The target is the molybdopterin synthase sulfur carrier subunit.

Target sequence: MDRVKVKLLFFAKSREIVGKKEADFEFASCTTSVSILEKLIEEYPELSVIAENVVLSLNEEYLELDNQELTLQAGDELAIIPPISGG

Starting minibinder sequence: ENIPDRFFDFLERERPQSKDAALNLLRAFVREHAGEISESDARIQFAMALQAFPQAKREQGGAVTKEELAYMKRELEKIIEELRRLKREHQ

Predicted starting complex, target first:
Amino acid sequence: MDRVKVKLLFFAKSREIVGKKEADFEFASCTTSVSILEKLIEEYPELSVIAENVVLSLNEEYLELDNQELTLQAGDELAIIPPISGG
Amino acid sequence: ENIPDRFFDFLERERPQSKDAALNLLRAFVREHAGEISESDARIQFAMALQAFPQAKREQGGAVTKEELAYMKRELEKIIEELRRLKREHQ
């Protein structure tokens, strides 16, 4: 099972929570969006405060949270977008 | 300062009450900042706009329907085409 390096991008509240604008992170290339979120919370436990309402965008495309199989490529960009109501 | 974060702040201030209102804010922001916005920025801002209204948690599970998402994506592509046009005019 191949692992690929993905660039994480943190915006607004998620950037404040994590303390950085971007990071590199490895995922299994064959995965699901639910598994991706689970791995993000494992690495960045502080994100758990917004996890129920976070939106993920993969390569600029909205990513629904489900268990459908998807394939990640090295250099993919994953954006973590917090809920708007936190303002 | 990252352009999508500026759009996020704009959305929080404006508090749009519908998907169409959020799209109109995105369109307006793109027009105002075309010289600074990349197509990648605009696509991230679209994802933010999808979150910008009190729609979530509909009794049906809160997800945007496939039909609604298709509509929203078509509007995004119009905004992207407008951005491309504005960049050509700006240059």
């Amino acid at each position: 099972m191949d692992r690929v390096k993905v660039k994480l991008l943190f915006f607004a509240k998620s950037r404040e929570i994590v303390g950085k604008k971007e990071a590199d992170f490895e995922f299994a290339s064959c995965t699901t969006s639910v598994s991706i979120l689970e791995k993000l919370i494992e690495e960045y436990p502080e994100l758990s405060v917004i996890a129920e309402n976070v939106v993920l965008s993969l390569n600029e495309e909205y990513l629904e949270l489900d268990n459908q199989e998807l394939t990640l490529q090295a250099g993919d960009e994953l954006a973590i977008i917090p809920p708007i109501s936190g303002g | 300062e990252n352009i999508p974060d500026r759009f996020f702040d704009f959305l929080e201030r404006e508090r749009p009450q519908s998907k169409d209102a959020a799209l109109n804010l995105l369109r307006a922001f793109v027009r105002e900042h075309a010289g600074e916005i990349s197509e990648s920025d605009a696509r991230i801002q679209f994802a933010m706009a999808l979150q910008a209204f009190p729609q979530a948690k509909r009794e049906q599970g809160g997800a945007v329907t496939k039909e609604e998402l298709a509509y929203m994506k078509r509007e995004l592509e119009k905004i992207i085409e407008e951005l491309r046009r504005l960049k050509r005019e700006h240059q």

Nothing here was measured: every structure and every effect on binding is a computed prediction.

Problem 1. Ser40, in the binder's helix 3, hydrogen-bonds to target Glu60. What does the replacement S40N do to binding?

Solution. Nothing notable; predicted binding holds steady, and the starting design stays. Asn40 rests against target Glu60 without the hydrogen bond, and binder Gln51 loses its bond to the backbone of target Pro82. Neither bond appears decisive here.

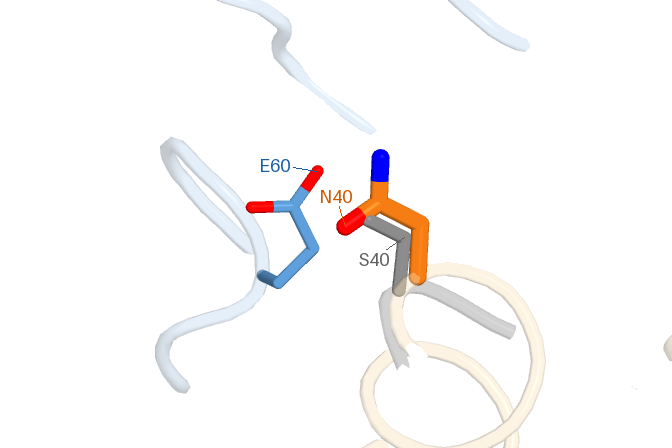
S40N beside target Glu60, with the old side chain gray, the new one orange and the target residue blue. In every panel, a dashed line is a polar contact in that particular model; only those that persist from model to model count as bonds in the text.

Problem 2. Binder Ala47, in helix 3, only grazes target Ser57 and Ile81. How does the A47L variant bind compared with the best design so far?

Solution. It is predicted to bind far more tightly, and A47L is carried forward. Leu47 lies against target Ser57 and Tyr62. Its larger, nonpolar side chain probably fills space that alanine's methyl group leaves empty.

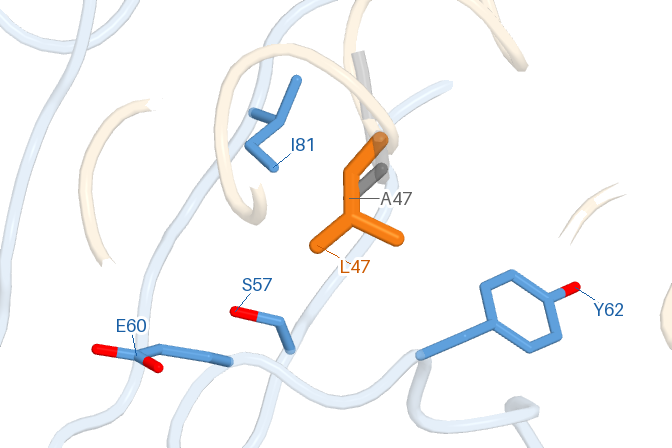
A47L among target Ser57, Glu60, Tyr62 and Ile81.

Problem 3. Binder Lys57, further along helix 3, has no lasting contact with the target. Does K57T make the binder less sticky?

Solution. No, it is predicted to be about equally sticky, and lysine stays. Threonine finds no partner either, so shortening the side chain and removing its charge seem to matter little.

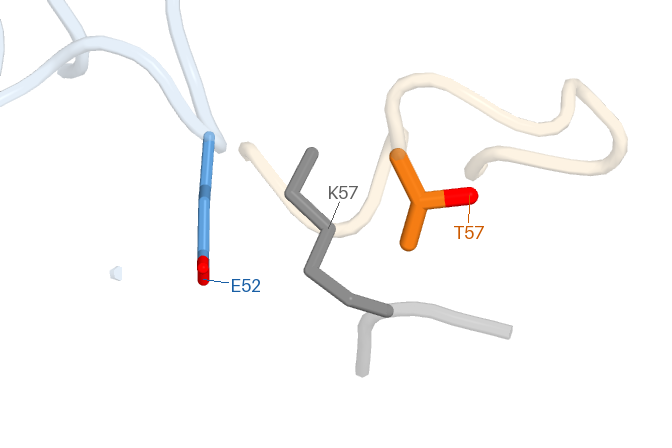
K57T near target Glu52, with the old binder laid onto the new pose.

Problem 4. K57L puts a hydrophobic side chain in place of the same unengaged binder lysine. Is binding increased, decreased or unchanged?

Solution. Essentially unchanged in the prediction, so the replacement is not kept. Leu57 also makes no stable contact. A greasy side chain presumably helps only where there is target surface to bury it against.

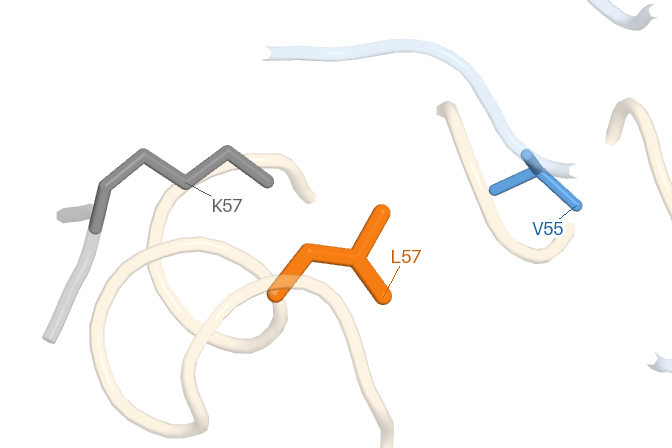
K57L with target Val55, the old binder superimposed on the new pose.

Problem 5. Binder Glu12, in helix 1, forms a salt bridge with target Lys13 and hydrogen-bonds to the backbone and side chain of target Ser85. Which binds more tightly, the E12W variant or the best design so far?

Solution. The best design so far is predicted to, and glutamate stays. Trp12 merely brushes target Ile84 and Gly86, and binder Gln51 loses its bond to the backbone of target Pro82. The large ring apparently offers too little packing to repay the lost polar contacts.

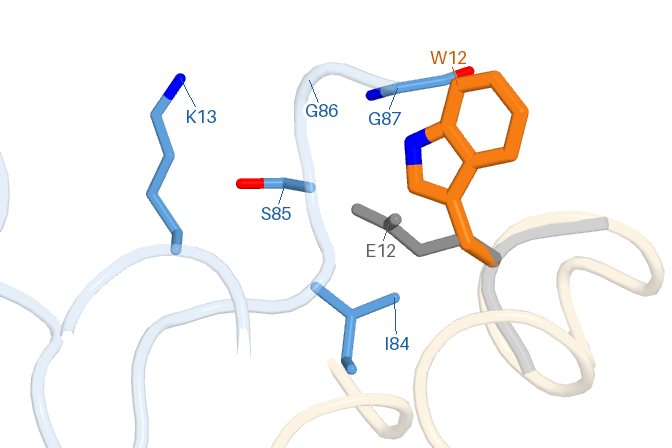
E12W with target Lys13, Ile84, Ser85 and Gly86.

Problem 6. Binder Lys73, in helix 4, makes a salt bridge with target Glu61. What does K73Y do to the strength of the complex?

Solution. Nothing notable is predicted, and lysine is retained. Tyr73 hydrogen-bonds to the backbone of target Tyr62 instead. This could be an even trade, or neither interaction may count for much.

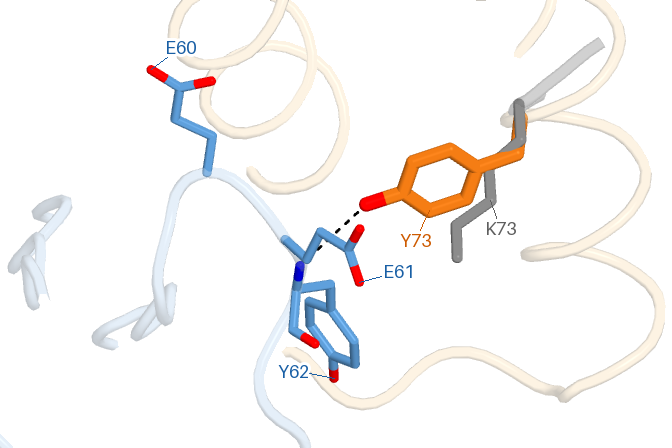
K73Y beside target Glu60, Glu61 and Tyr62.

Problem 7. K73E reverses the charge of the binder lysine that pairs with target Glu61. What does this do to binding?

Solution. Computed binding holds about steady, and lysine again stays. Glu73 has no persistent contact with the target. Since the salt bridge can go with nothing in its place, it probably contributes little, as is common for ion pairs exposed to water.

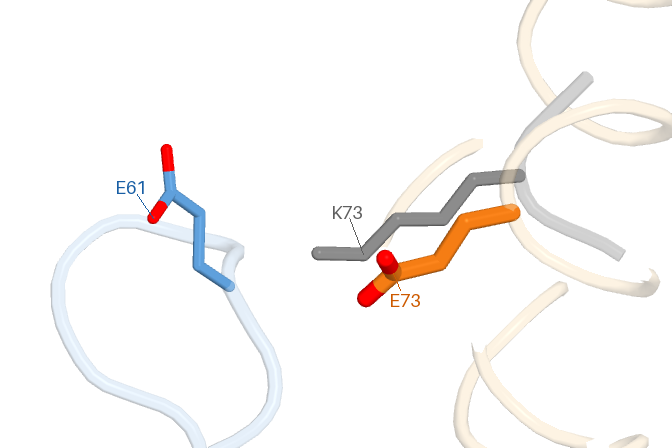
K73E and target Glu61.

Problem 8. Binder Leu47 sits against target Ser57 and Tyr62. How does the L47F variant bind compared with the best design so far?

Solution. It is predicted to bind more weakly, so leucine stays. Phe47 keeps both neighbors and also reaches target Glu60, Glu61 and Ile81, while binder Arg43 gains a salt bridge with target Glu60. The added contacts do not explain the decline. Perhaps the site has room for more than alanine but accommodates a rigid ring poorly.

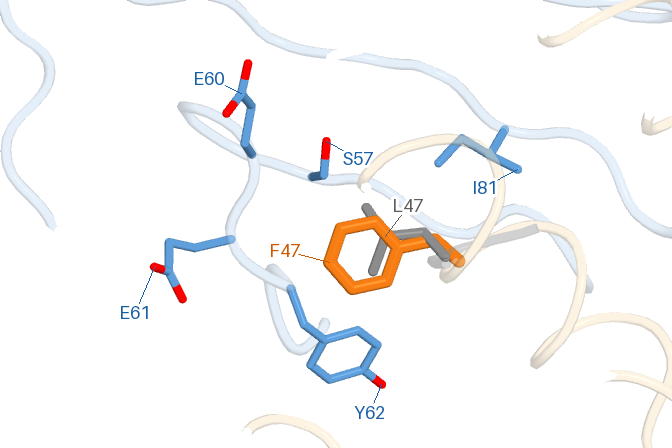
L47F among target Ser57, Glu60, Glu61, Tyr62 and Ile81.

Problem 9. Binder Asp5, in helix 1, hydrogen-bonds to the backbone of target Ala12 and forms a salt bridge with target Arg15. Does D5H make the binder less sticky?

Solution. Yes, far less sticky by prediction, and aspartate is retained. His5 touches target Ala12 but makes neither polar interaction. A short carboxylate can accept a backbone hydrogen bond while pairing with arginine, a double role that a mostly neutral ring seems unable to fill.

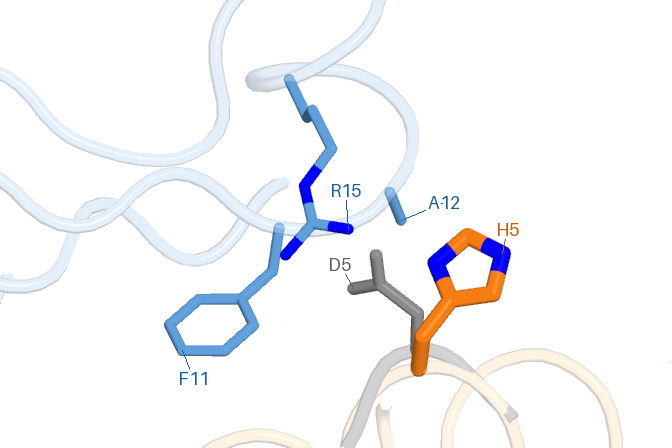
D5H beside target Phe11, Ala12 and Arg15.

Problem 10. Binder Gln51, in helix 3, hydrogen-bonds to the target backbone at Asn53, Ile81 and Pro82, and touches target Val55. Does Q51L leave binding increased, decreased or unchanged?

Solution. Increased, according to the prediction, and Q51L is carried forward. Leu51 nestles against target Val55 and Tyr62. Binder Ile44 now reaches target Ile81, and binder Ala52 meets target Ile84, adding a hydrogen bond between their backbones. The shorter side chain may let the helix settle closer, outweighing the lost bonds.

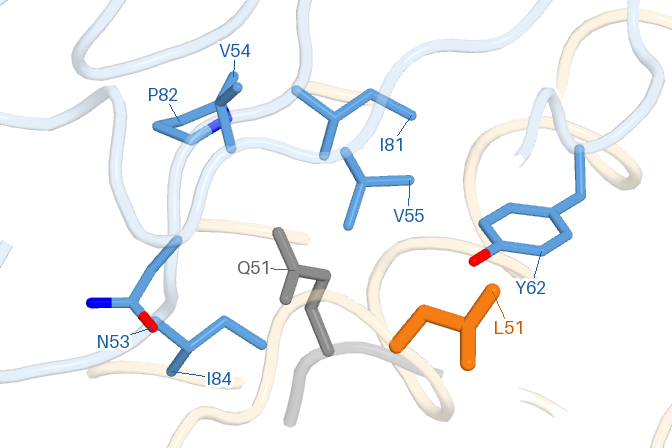
Q51L with target Asn53, Val55, Tyr62, Ile81, Pro82 and Ile84.

Problem 11. In the binder's helix 3, Leu50 has no lasting target contact and Pro54 lies against target Pro83 and Ile84; in helix 4, Leu69 just grazes target Tyr62. Which binds more tightly, L50F+P54R+L69F or the best design so far?

Solution. The variant is predicted to, and all three replacements are kept. Phe50 contacts target Val55 and Tyr62, Phe69 meets the same tyrosine, and Arg54 hydrogen-bonds to the target backbone at Asn53 and Val54.

The pose also shifts. Binder Arg15 gains a bond to the backbone of target Ser85, and binder Leu51 trades target Tyr62 for Ile81 and Pro83. Binder Leu11 and Ile44 lose touch with target Ile84 and Ile81, respectively. Aromatic packing, new hydrogen bonds and removing a proline from a helix could each help, but this step cannot separate them.

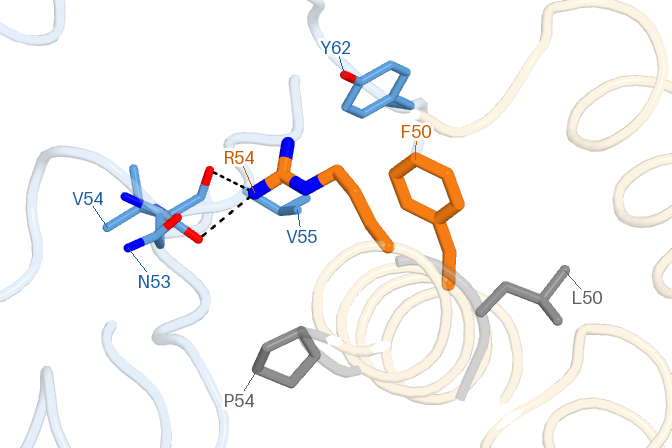
P54R and L50F with target Asn53, Val54, Val55 and Tyr62, the old binder laid onto the new pose.

Problem 12. Binder Phe8, in helix 1, presses against target Ala12, Pro82, Pro83 and Ile84. What does F8M do to the strength of the complex?

Solution. Nothing notable in the model, so phenylalanine stays. Met8 covers the same patch except for target Pro83. This surface seems to need nonpolar bulk without requiring an aromatic ring.

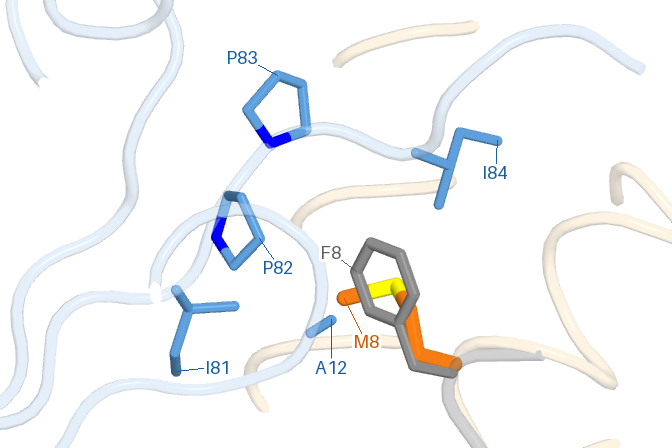
F8M among target Ala12, Pro82, Pro83 and Ile84.

Problem 13. Binder Asp5 rests on target Ala12, bonds to its backbone and pairs with target Arg15. What does D5F do to binding?

Solution. It greatly weakens predicted binding, and aspartate stays. The variant cannot be placed reliably on the target, so its contacts are unknown. Phenylalanine's side chain can form neither of aspartate's polar interactions, and together with the histidine result this suggests that the small acidic group is an anchor.

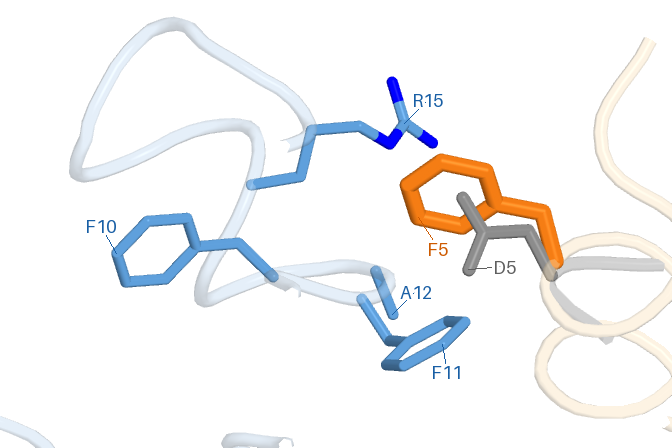
D5F laid onto the earlier design's pose, with target Phe10, Phe11, Ala12 and Arg15.

Problem 14. Binder Leu51 now touches target Val55, Ile81, Pro82 and Pro83. How does the L51N variant bind compared with the best design so far?

Solution. It is predicted to bind more tightly, and L51N is carried forward. Asn51 keeps the contact with target Val55 and hydrogen-bonds to the target backbone at Asn53 and Pro82. Target Ser85 gains packing from binder Glu12 and a hydrogen bond from binder Arg15, while binder Met48 meets target Ile81. Asparagine may combine leucine's shorter reach with glutamine's amide chemistry, although glutamine was assessed only before the pose shifted.

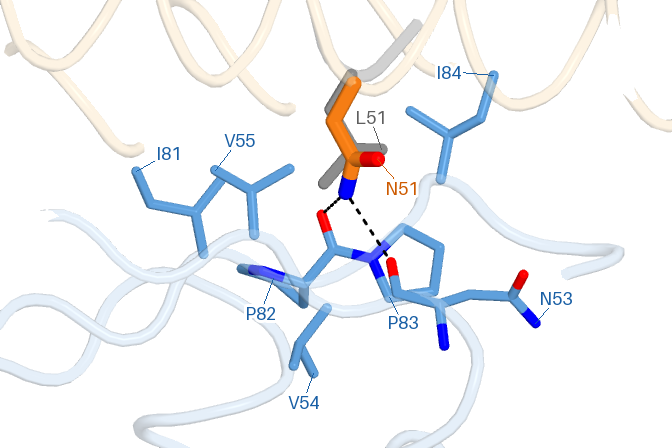
L51N with target Asn53, Val55, Ile81, Pro82 and Pro83.

Problem 15. The binder's own Arg15, in a loop, lies against target Ile84 and hydrogen-bonds to the backbone and side chain of target Ser85. Does R15G make the binder less sticky?

Solution. No, it is modelled as about equally sticky, and arginine stays. Gly15 loses the bonds and only skims target Ile84. The contacts do not explain why this costs so little, though bonds from a flexible loop side chain may be worth less than they look.

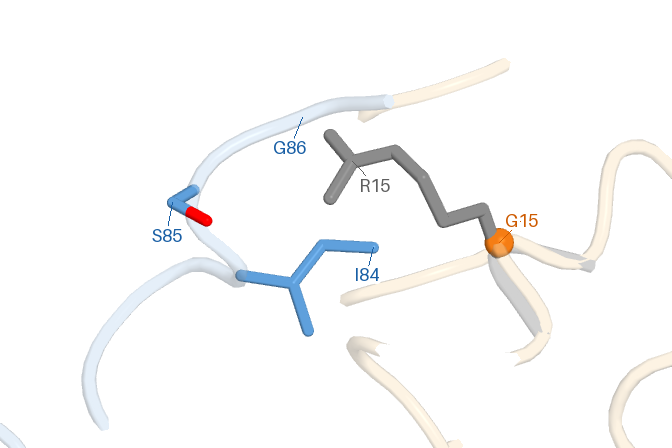
R15G beside target Ile84, Ser85 and Gly86.

Problem 16. Binder Asp5 engages target Ala12 and Arg15, binder Phe8 covers target Ala12 and Pro82 through Ile84, and binder Leu47 touches target Tyr62 and Ile81. With D5S+F8R+L47R, is binding increased, decreased or unchanged?

Solution. Greatly decreased in the prediction, and none of the replacements is kept. No dependable bound arrangement emerges. Losing the aspartate could suffice, but placing charged arginines on two largely nonpolar patches is probably costly too, so no single replacement can be blamed.

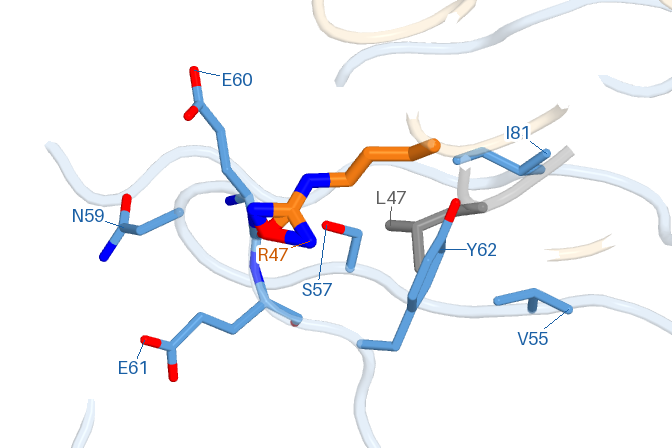
L47R among target Val55, Ser57, Glu60, Tyr62 and Ile81.

Problem 17. In the binder's helix 3, Gln55 hydrogen-bonds to the backbone of target Ile84, Arg58 bonds to target Asn53 and the backbone of target Glu52, and Glu59 scarcely reaches target Gly86. Which binds more tightly, Q55I+R58A+E59G or the best design so far?

Solution. Neither; the predictions look equivalent, and the variant is set aside. Ile55 lies against target Asn53 and Pro83, while Ala58 and Gly59 make no stable contact. Binder Arg54 gains contact with target Val55 but loses its bond to the backbone of target Asn53. Binder Arg15 lets go of target Ile84 and the side chain of target Ser85. New packing may offset the lost bonds, or those bonds may add little.

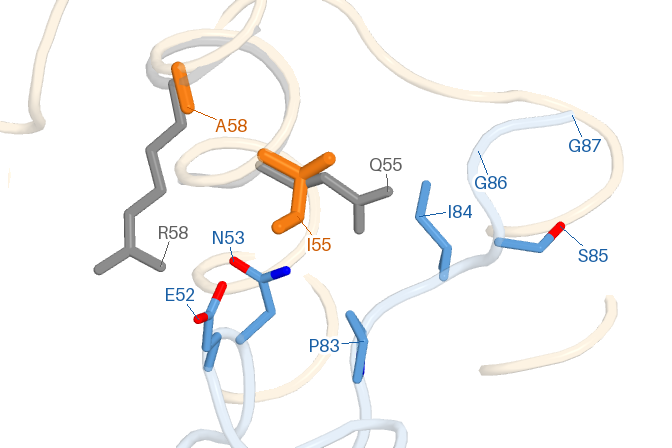
Q55I and R58A with target Glu52, Asn53, Pro83 and Ile84.

The best design overall carries A47L+L50F+Q51N+P54R+L69F. It is predicted to bind far better than the starting design, and its interface is modelled with confidence.

Final sequence: ENIPDRFFDFLERERPQSKDAALNLLRAFVREHAGEISESDARIQFLMAFNAFRQAKREQGGAVTKEEFAYMKRELEKIIEELRRLKREHQ

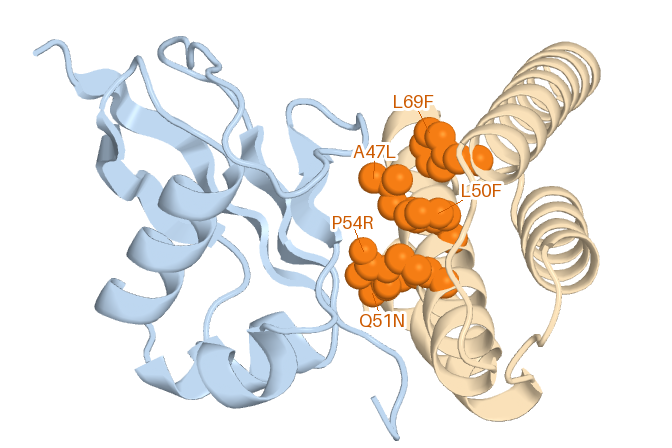
The whole final complex, with the target pale blue, the binder pale orange and the side chains that differ from the start as orange spheres.

In the binder's helix 1, the predictions favor two acidic side chains: above all Asp5, facing target Ala12 and Arg15, and also Glu12, facing target Ser85. Between them, position 8 suits a large nonpolar residue, phenylalanine or methionine, against target Pro82 and Ile84.

In helix 3, they favor medium-sized side chains: leucine at binder position 47, against target Tyr62 and Ile81, and asparagine at 51, bonding to the target backbone. Binder Phe50, Arg54 and Phe69 are favored as a group, with the rings meeting target Tyr62 and the arginine reaching the target backbone at Asn53 and Val54.

The replacements tried at binder positions 15, 40, 57 and 73, and jointly at 55, 58 and 59, make little predicted difference, even where they remove a hydrogen bond or salt bridge. What the predictions disfavor is exchanging the acid at binder position 5 or 12 for a ring, enlarging Leu47 to phenylalanine, or combining the loss of Asp5 with arginines at 8 and 47.